# Substitutions at the interface between a helical minibinder and a DGC domain protein

The target was a DGC domain protein from Syntrophoarchaeum, and the binder covered a surface made of two helices and the loops beside them. The middle of this surface is greasy and partly aromatic, while its edges carry charged side chains and exposed backbone. Every structure and every outcome below was computed, not measured.

Target sequence: MRALSETVIRYRVADIPMTTDKLVIEGVRGGRRKPICLFPCSGFNIPGEAARRASAIISEEIFPDISETLGIVELTRAFIDGNTPSFRKKLGKQKVITVDGCSYQCAREFITRFLRIEPEREIVIGLGGNREEEASKLTRTRKEDIDRAVLLIKECIEEIYPKSG

Starting binder, 88 residues: MRFDFDDWERDFDEFFRERDFDPSDRSAIRALKRFIRALSDSDGRDFLEIEYELAEEAEENPRDDEEREKASRAFHRFLFNYFRKNDQ

At the centre of the site lay the target's Val73, Leu75, Thr76, Phe79, Ile80, Phe110 and Phe114, with Phe44 standing in a neighbouring loop. Arg52, Arg77, Glu109, Arg113 and Arg140 supplied charge around them. The starting binder placed Phe35, Leu39, Phe47, Leu79, Phe80 and Phe83 against the greasy centre, and Ala28, Leu32, Arg68 and Ala71 against Phe44. Each variant was compared with the best design so far, here called the template.

## 1. Helix 3 and the start of helix 4

The first variant carried p.Glu56Asn, p.Asp64Glu and p.Glu66Asn. Following these substitutions, the complex with the target was predicted to be about equally stable, and the template was retained. Residue 56 had no steady target contact before or after. Glu64 kept Asp64's contact with the target's Ser136, whereas Asn66 lost a slight touch on Ala135 and Ser136. The binder's Asp65 also lost its packing on Ala135. The small change probably reflects how little these three side chains contributed.

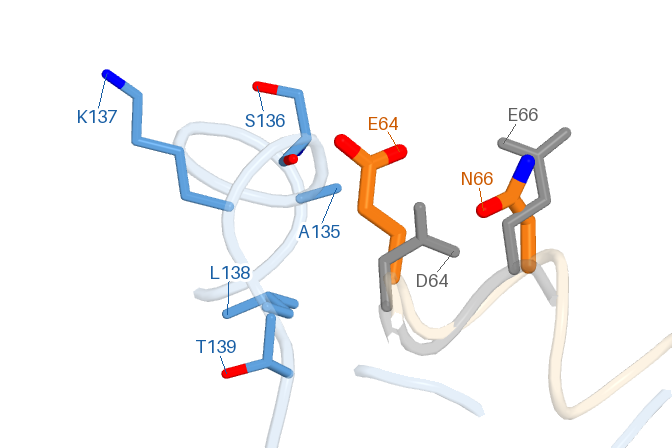
Close-up of p.Asp64Glu and p.Glu66Asn, with the old side chains in gray, the new ones in orange and the target's residues, including Ala135 and Ser136, in blue. Dashes in these pictures mark polar contacts in a single prediction; the text goes by what most predictions agree on, which may be fewer bonds.

## 2. Helix 2 and an acid on helix 3

The second variant combined p.Ile36Val, p.Ala38Gly and p.Glu51Asp. The prediction flagged these substitutions as a possible no-op for affinity, so the template stayed. Val36 kept a light touch on the target's Ile80 but not on Thr76, and Gly38 merely grazed Arg77. At position 51, Glu had lain against Arg52; Asp formed salt bridges with Arg52 and Arg53 but also sat near the like-charged Glu49. Contacts from Tyr52, Asp65 and His76 were lost, while Phe47 and Glu66 gained one each. Attraction to the arginines may have been offset by repulsion from Glu49 and by the lost contacts.

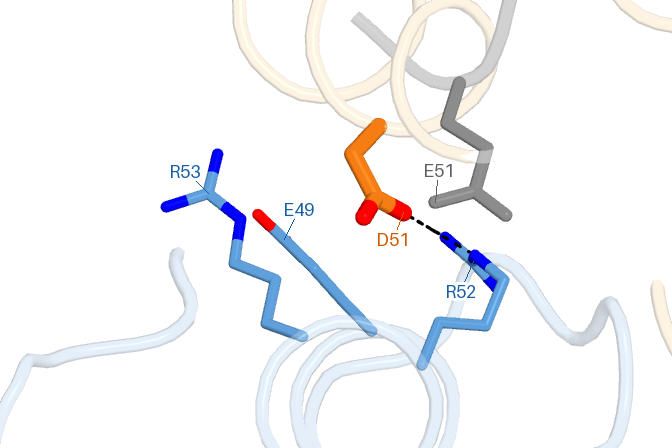
Close-up of p.Glu51Asp, with the old binder laid onto the new pose, beside the target's Glu49, Arg52 and Arg53.

## 3. Polar and charged side chains on helices 3 and 4

The third variant carried p.Glu51Leu, p.Tyr52Asn and p.Arg68Ser. The binder bearing them was predicted to underperform the template by a wide margin, and it was set aside. In the template, Glu51 lay against the target's Arg52, Tyr52 packed on Val8 and Arg12 and hydrogen-bonded through its side chain to the backbone of Arg12, and Arg68 covered Phe44 and Asn45 while its side chain bonded to the backbone of Thr139. The model gave no reliable placement for the variant, so its new contacts cannot be read. Leu51 lacks the charge that suits Arg52, and Asn52 and Ser68 are smaller than the residues they replaced, but the three effects were not separated.

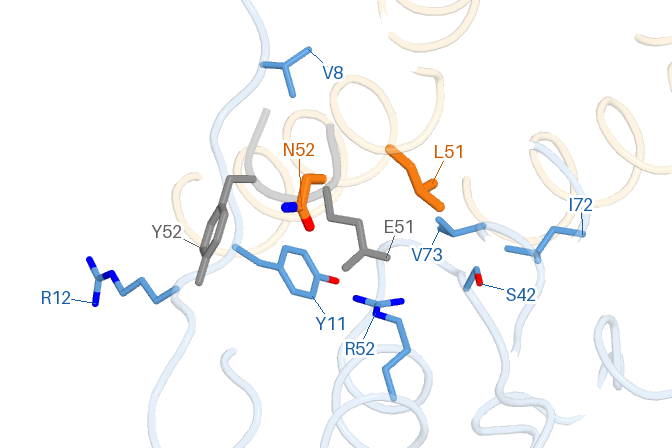
Close-up of p.Tyr52Asn and p.Glu51Leu near the target's Val8, Arg12 and Arg52.

## 4. Hydrophobic exchanges on three helices

The fourth variant brought together p.Phe35Leu, p.Leu48Ile and p.Phe80Ile. Following these substitutions, the complex with the target was predicted to be about equally stable, and the template was kept. Leu35 lost Phe35's steady contact with the target's Val73, and Ile48 gained only a graze on Ala14. Ile80 still packed on Glu109, Phe110 and Phe114, though no longer on Arg113. The binder also shifted, losing the salt bridge from Glu59 to Arg140 and the contact of His76 with Cys41. Ile80 probably helped by staying hydrophobic, but the contacts do not show why the other losses cost so little.

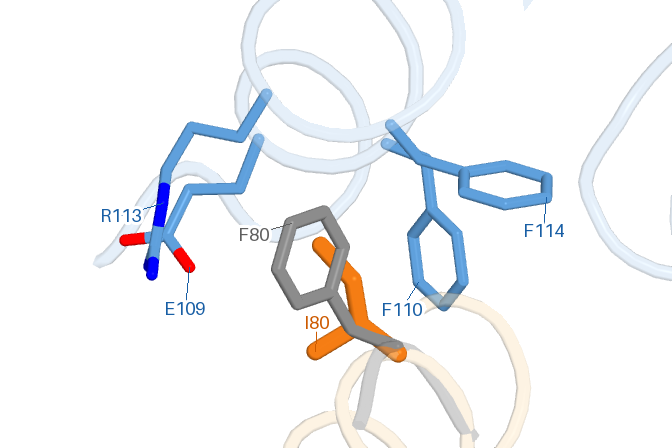
Close-up of p.Phe80Ile beside the target's Glu109, Phe110, Arg113 and Phe114.

## 5. A loop serine and two helix 4 positions

The fifth variant carried p.Ser42Asp, p.Glu69Ser and p.Phe80Tyr. These substitutions were flagged as a possible no-op for affinity in the prediction, and the template did not change. Ser42 had made a backbone hydrogen bond to the target's Arg77; Asp42 only grazed that residue. Ser69 kept packing on Asn45 and added a hydrogen bond to it, but lost Cys102. Tyr80 retained all four of Phe80's contacts, with Glu109, Phe110, Arg113 and Phe114, plausibly because it keeps the aromatic ring.

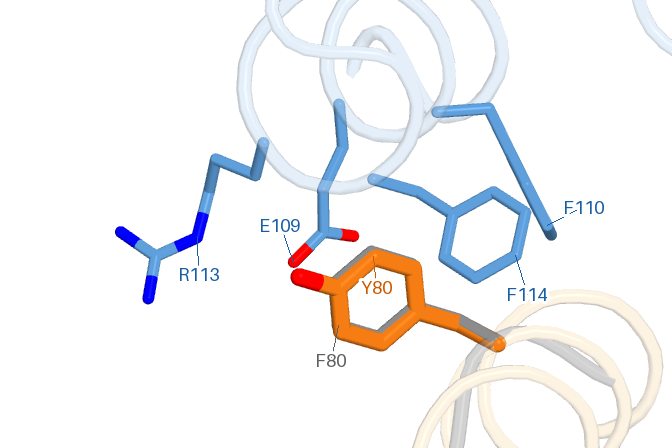
Close-up of p.Phe80Tyr beside the target's Glu109, Phe110, Arg113 and Phe114.

## 6. Leucine 39 and arginine 84

The sixth variant paired p.Leu39Tyr with p.Arg84Ala. The binder bearing them was predicted to underperform the template, which was therefore retained. Leu39 had packed on the target's Thr76 and bonded through its backbone to Arg77; Tyr39 packed on Arg77 without that bond. Arg84 had stood near the like-charged Arg113, and Ala84 lightly touched Phe114 instead. Since removing a like charge would not be expected to hurt, the bulkier, more polar Tyr39 is the likelier cause, although the pair was never separated.

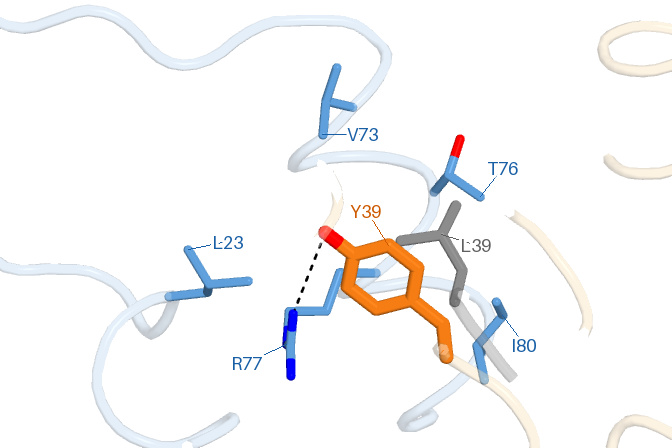
Close-up of p.Leu39Tyr beside the target's Val73, Thr76, Arg77 and Ile80.

## 7. Glutamate 59 and phenylalanine 83

The seventh variant carried p.Glu59Tyr and p.Phe83Met. Following these substitutions, the complex with the target was predicted to be more stable, and the variant became the new template. Glu59 had formed a salt bridge with the target's Arg140, whereas Tyr59 packed on Phe44. Met83 kept Phe83's contacts with Leu75, Phe79, Phe110 and Phe114 but lost Thr76. The binder shifted, and Tyr52 and Phe80 each lost a contact. An aromatic residue facing Phe44 may have more than repaid the lost salt bridge, though the contribution of Met83 remains unknown.

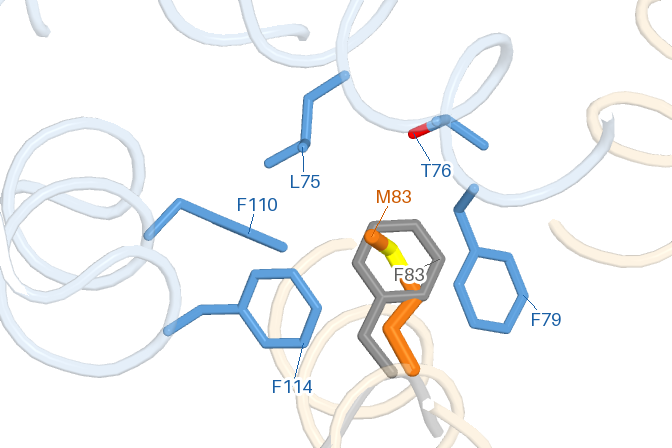
Close-up of p.Phe83Met beside the target's Leu75, Thr76, Phe79, Phe110 and Phe114.

## 8. Three residues facing the greasy centre

The eighth variant combined p.Phe35Ala, p.Leu79Tyr and p.Phe80Thr. The prediction flagged a large possible affinity loss, and the template stood. Before the change, Phe35 packed on the target's Val73 and Thr76, Leu79 on Phe110, and Phe80 on Phe110, Arg113 and Phe114. No trustworthy placement was obtained for the variant. Ala35 and Thr80 offer much less hydrophobic surface than Phe, which may explain part of the loss, but no single substitution can be blamed.

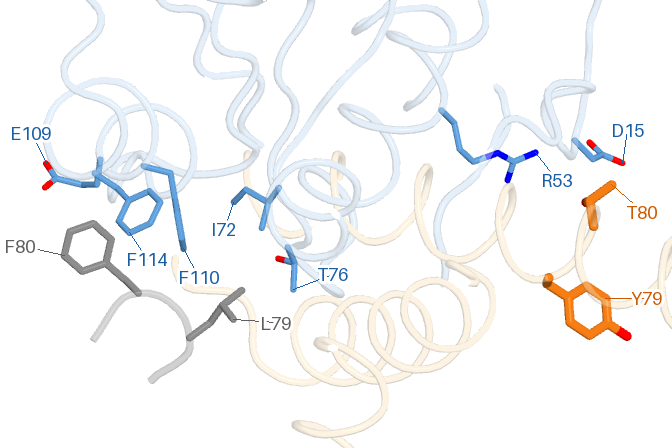
Close-up of p.Phe80Thr and p.Leu79Tyr, with the variant laid onto the earlier design's pose, near the target's Thr76, Glu109, Phe110 and Phe114.

## 9. Charge changes on helices 3 and 4

The ninth variant carried p.Leu48Arg, p.Arg63Asp and p.Arg73His. The binder bearing them was predicted to outperform the template and replaced it. Leu48 had packed on the target's Arg52; Arg48 instead formed a salt bridge with Glu60. Asp63, at a position with no steady contact before, brushed Leu138 and Thr139. His73 kept the packing on Tyr104 but lost Arg73's hydrogen bond to it. Leu39 also gained contact with Val73. The new pairing of opposite charges at position 48 is a plausible source of the gain, though not an isolated one.

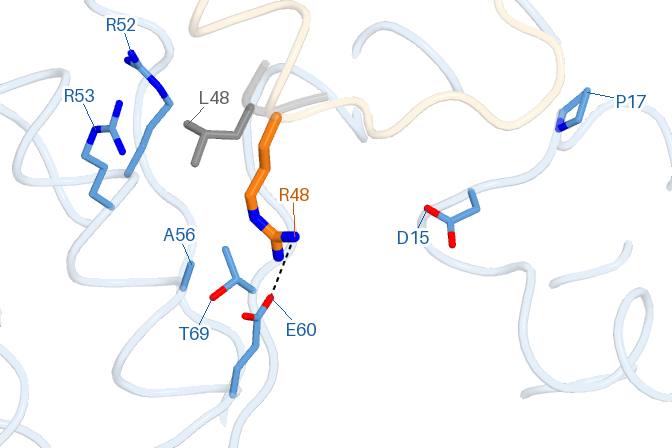
Close-up of p.Leu48Arg near the target's Arg52, Arg53 and Glu60.

## 10. The first loop and alanine 55

The tenth variant paired p.Phe3Tyr with p.Ala55Val. Following these substitutions, the complex with the target was predicted to be about equally stable, and the template was left as it was. Tyr3 lost Phe3's packing on the target's Ile80, while Val55 still packed on Phe44, as Ala55 had. The retained hydrophobic contact with Phe44 may explain part of the neutral result.

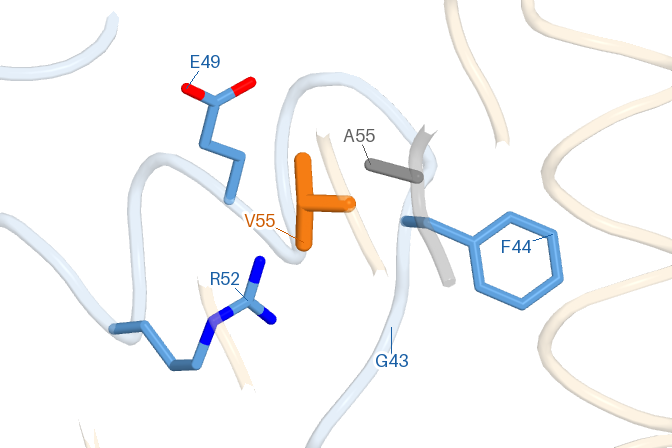
Close-up of p.Ala55Val near the target's Gly43, Phe44, Glu49 and Arg52.

## 11. Arginine 68 and phenylalanine 80

The eleventh variant carried p.Arg68Leu and p.Phe80His. These substitutions were flagged as a possible affinity loss in the prediction, so the template was kept. Leu68 packed on the target's Phe44 and Asn45 but lost the side-chain hydrogen bond that Arg68 had made to the backbone of Thr139. His80 kept Phe110 and Phe114 but not Arg113. Leu32, Tyr59 and His76 gained contacts, while Phe35, Leu39 and Glu51 lost some. Leu68 cannot replace the lost hydrogen bond, and His80 is more polar than Phe; either could have contributed.

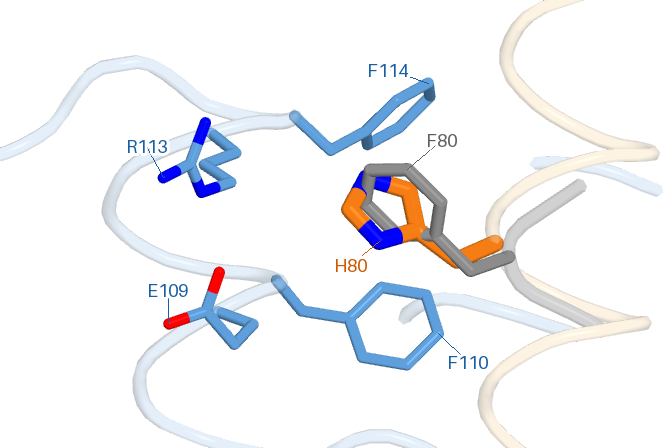
Close-up of p.Phe80His beside the target's Glu109, Phe110, Arg113 and Phe114.

## 12. The N-terminal loop and serine 42

The twelfth variant brought together p.Arg2Lys, p.Phe3Tyr and p.Ser42Gly. The binder bearing them was predicted to underperform the template, which remained in place. Residue 2 had no steady target contact in either form, and Tyr3 again lost Ile80. Gly42 only grazed the target's Arg77, without Ser42's backbone hydrogen bond. Contacts made by Phe35, Glu51 and Phe75 also disappeared, while Leu54, Tyr59 and His76 gained some. Losing the bond at position 42 is not a sufficient explanation, since Asp42 lost it too in a variant predicted to be neutral; glycine's extra flexibility may have mattered.

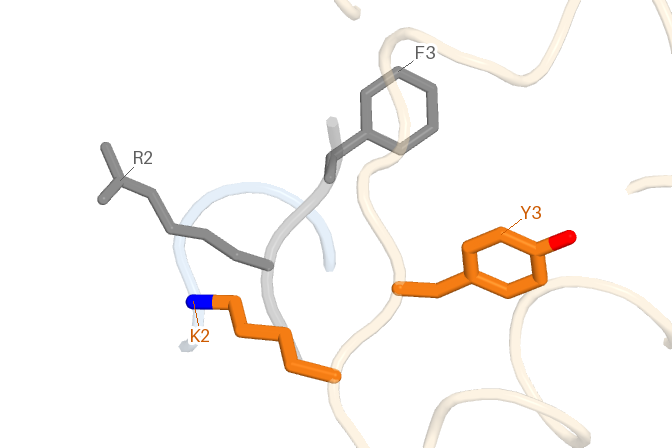
Close-up of p.Phe3Tyr and p.Arg2Lys, with the old binder laid onto the new pose and no target residue close enough to be drawn.

## 13. Residues 3, 62 and 65

The thirteenth variant carried p.Phe3Tyr, p.Pro62Ala and p.Asp65Glu. Following these substitutions, the complex with the target was predicted to be more stable, and the variant became the template. This time Tyr3 kept its packing on the target's Ile80, and Ala62 lightly touched Leu138. Glu65 preserved the side-chain hydrogen bond to the backbone of Ile46 and the backbone pairing with Ala135. It lost packing on Asn45 but gained packing on Ala135 and a backbone bond with Lys137. Glu65 keeps the acidic group on a longer side chain, which may suit this edge, but its share of the gain was not isolated.

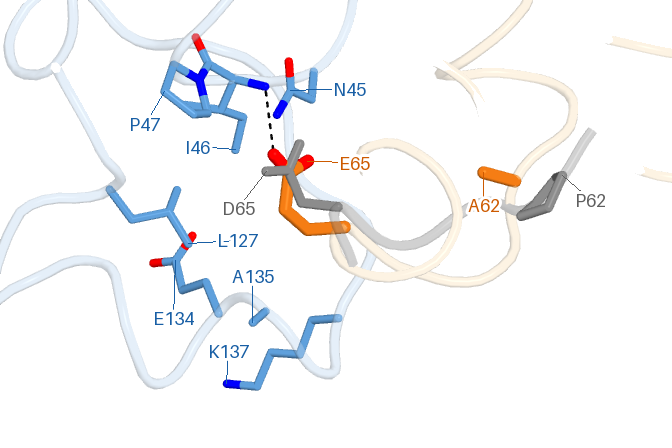
Close-up of p.Asp65Glu and p.Pro62Ala near the target's Asn45, Ile46, Ala135 and Lys137.

## 14. Two loop positions and glutamate 69

The fourteenth variant combined p.Arg2Leu, p.Gly44Asp and p.Glu69His. The prediction flagged a large possible affinity loss, and the template was retained. Neither residue 2 nor residue 44 of the binder touched the target steadily before or after. His69 kept the target's Asn45 but exchanged Tyr104 for Cys102. Asp41 and Ser72 gained contacts, whereas Phe35, Leu39 and Phe47 each lost one. These modest changes do not account for the size of the predicted loss.

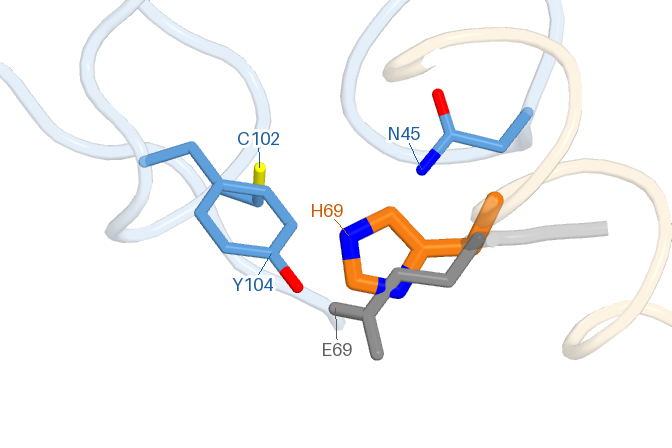
Close-up of p.Glu69His beside the target's Asn45, Cys102 and Tyr104.

## 15. Arginine 2 and tyrosine 82

The fifteenth variant paired p.Arg2Lys with p.Tyr82Ile. The binder bearing them was predicted to fall far short of the template, which was left unchanged. Residue 2 again had no steady target contact and kept its positive charge. Ile82 packed on the target's Phe79, a contact Tyr82 had lacked, while Leu39 lost Ile80. The contacts offer no adequate reason for so large a predicted loss.

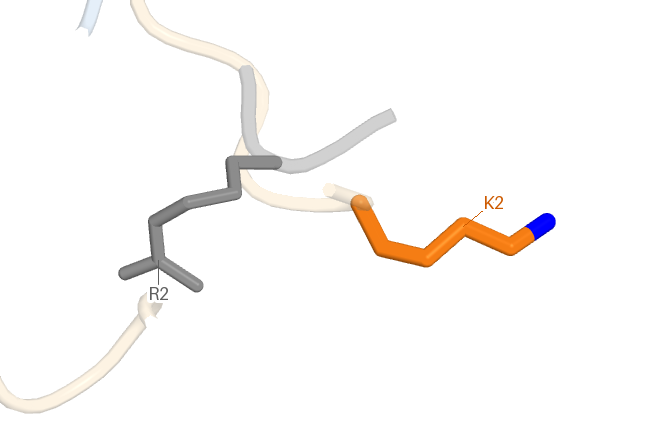
Close-up of p.Arg2Lys, with the old binder laid onto the new pose and no target residue close enough to be drawn.

## 16. Residues 3, 51 and 69

The sixteenth variant carried p.Tyr3Ile, p.Glu51Tyr and p.Glu69Ala. Following these substitutions, the complex with the target was predicted to be much less stable, and the template was kept. Ile3 packed on the target's Phe79 instead of Ile80. Tyr51 gained side-chain hydrogen bonds to the backbone of Ser42 and Gly43 and another bond to Arg52, but lost Glu51's packing on Val73. Ala69 kept Asn45 and lost Tyr104. Phe35 and Leu39 also gave up contacts in the greasy centre. Removing the negative charge beside Arg52 may have contributed, despite the added hydrogen bonds.

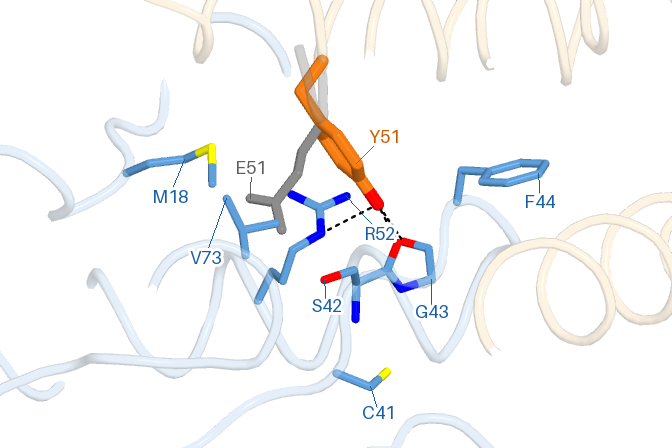
Close-up of p.Glu51Tyr near the target's Ser42, Gly43, Arg52 and Val73.

## 17. Aspartate 64 and phenylalanine 80

The seventeenth variant paired p.Asp64Ser with p.Phe80Leu. These substitutions were flagged as a possible no-op for affinity in the prediction, and the template was not replaced. Ser64 kept packing on the target's Ser136 but lost Lys137. Leu80 retained only Phe110 of Phe80's four contacts. His76 gained Phe110, while Arg68 and Asn86 each lost a contact. Leu80 remains hydrophobic, which may have limited the cost.

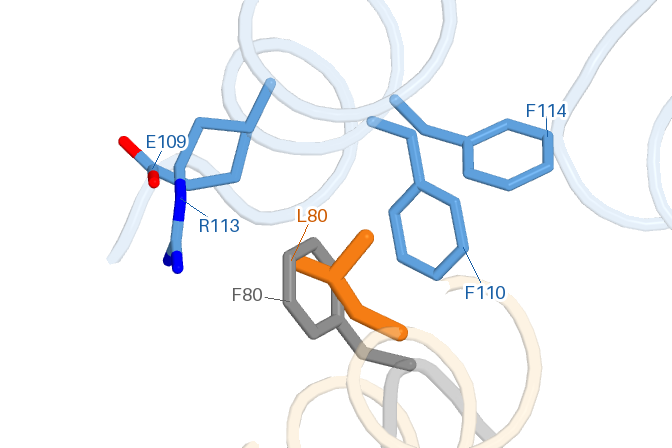
Close-up of p.Phe80Leu beside the target's Glu109, Phe110, Arg113 and Phe114.

## The final design

The best design overall was the thirteenth variant, predicted to bind far better than the starting binder. It combined the substitutions adopted in variants 7, 9 and 13. In its final modelled pose, Arg48 paired with the target's Glu74, and Tyr59 packed on Leu138, Thr139 and Arg140.

Final binder: MRYDFDDWERDFDEFFRERDFDPSDRSAIRALKRFIRALSDSDGRDFREIEYELAEEAYENADDEEEREKASHAFHRFLFNYMRKNDQ

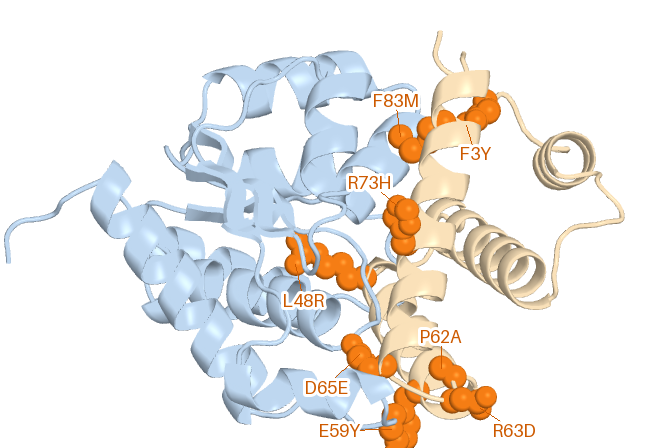
The whole final complex, with the target in pale blue, the binder in pale orange and the side chains that differ from the start shown as orange spheres.

## What this target wants from a binder

The predictions favor a hydrophobic core on binder helices 2 and 4, facing the target's Val73, Thr76, Phe79, Phe110 and Phe114. Position 80 accepted Tyr, Ile and Leu without a predicted cost, whereas His and Thr appeared only in losing combinations; a greasy side chain therefore seems to matter more than a ring. Position 35 tolerated Leu in a neutral combination, but Ala occurred in a heavily losing one. Leu39 is best kept, and Met83 is acceptable.

Around this core, the predictions favor matched polarity. An acid at position 51 suits Arg52: Asp was neutral, while Leu and Tyr accompanied large losses. Arg68 reaches the backbone of Thr139, and both of its replacements came in losing variants. Glu65 holds the edge formed by Ile46, Ala135 and Lys137. Arg48 and Tyr59 both arrived with predicted gains, though never alone.

Small or polar replacements in the greasy core, and the loss of charge beside Arg52, are best avoided. Caution is also sensible at position 2, where every substitution fell in a losing variant although the residue made no steady contact; whether it was responsible remains unresolved. Position 3 gave mixed results and supports no firm rule.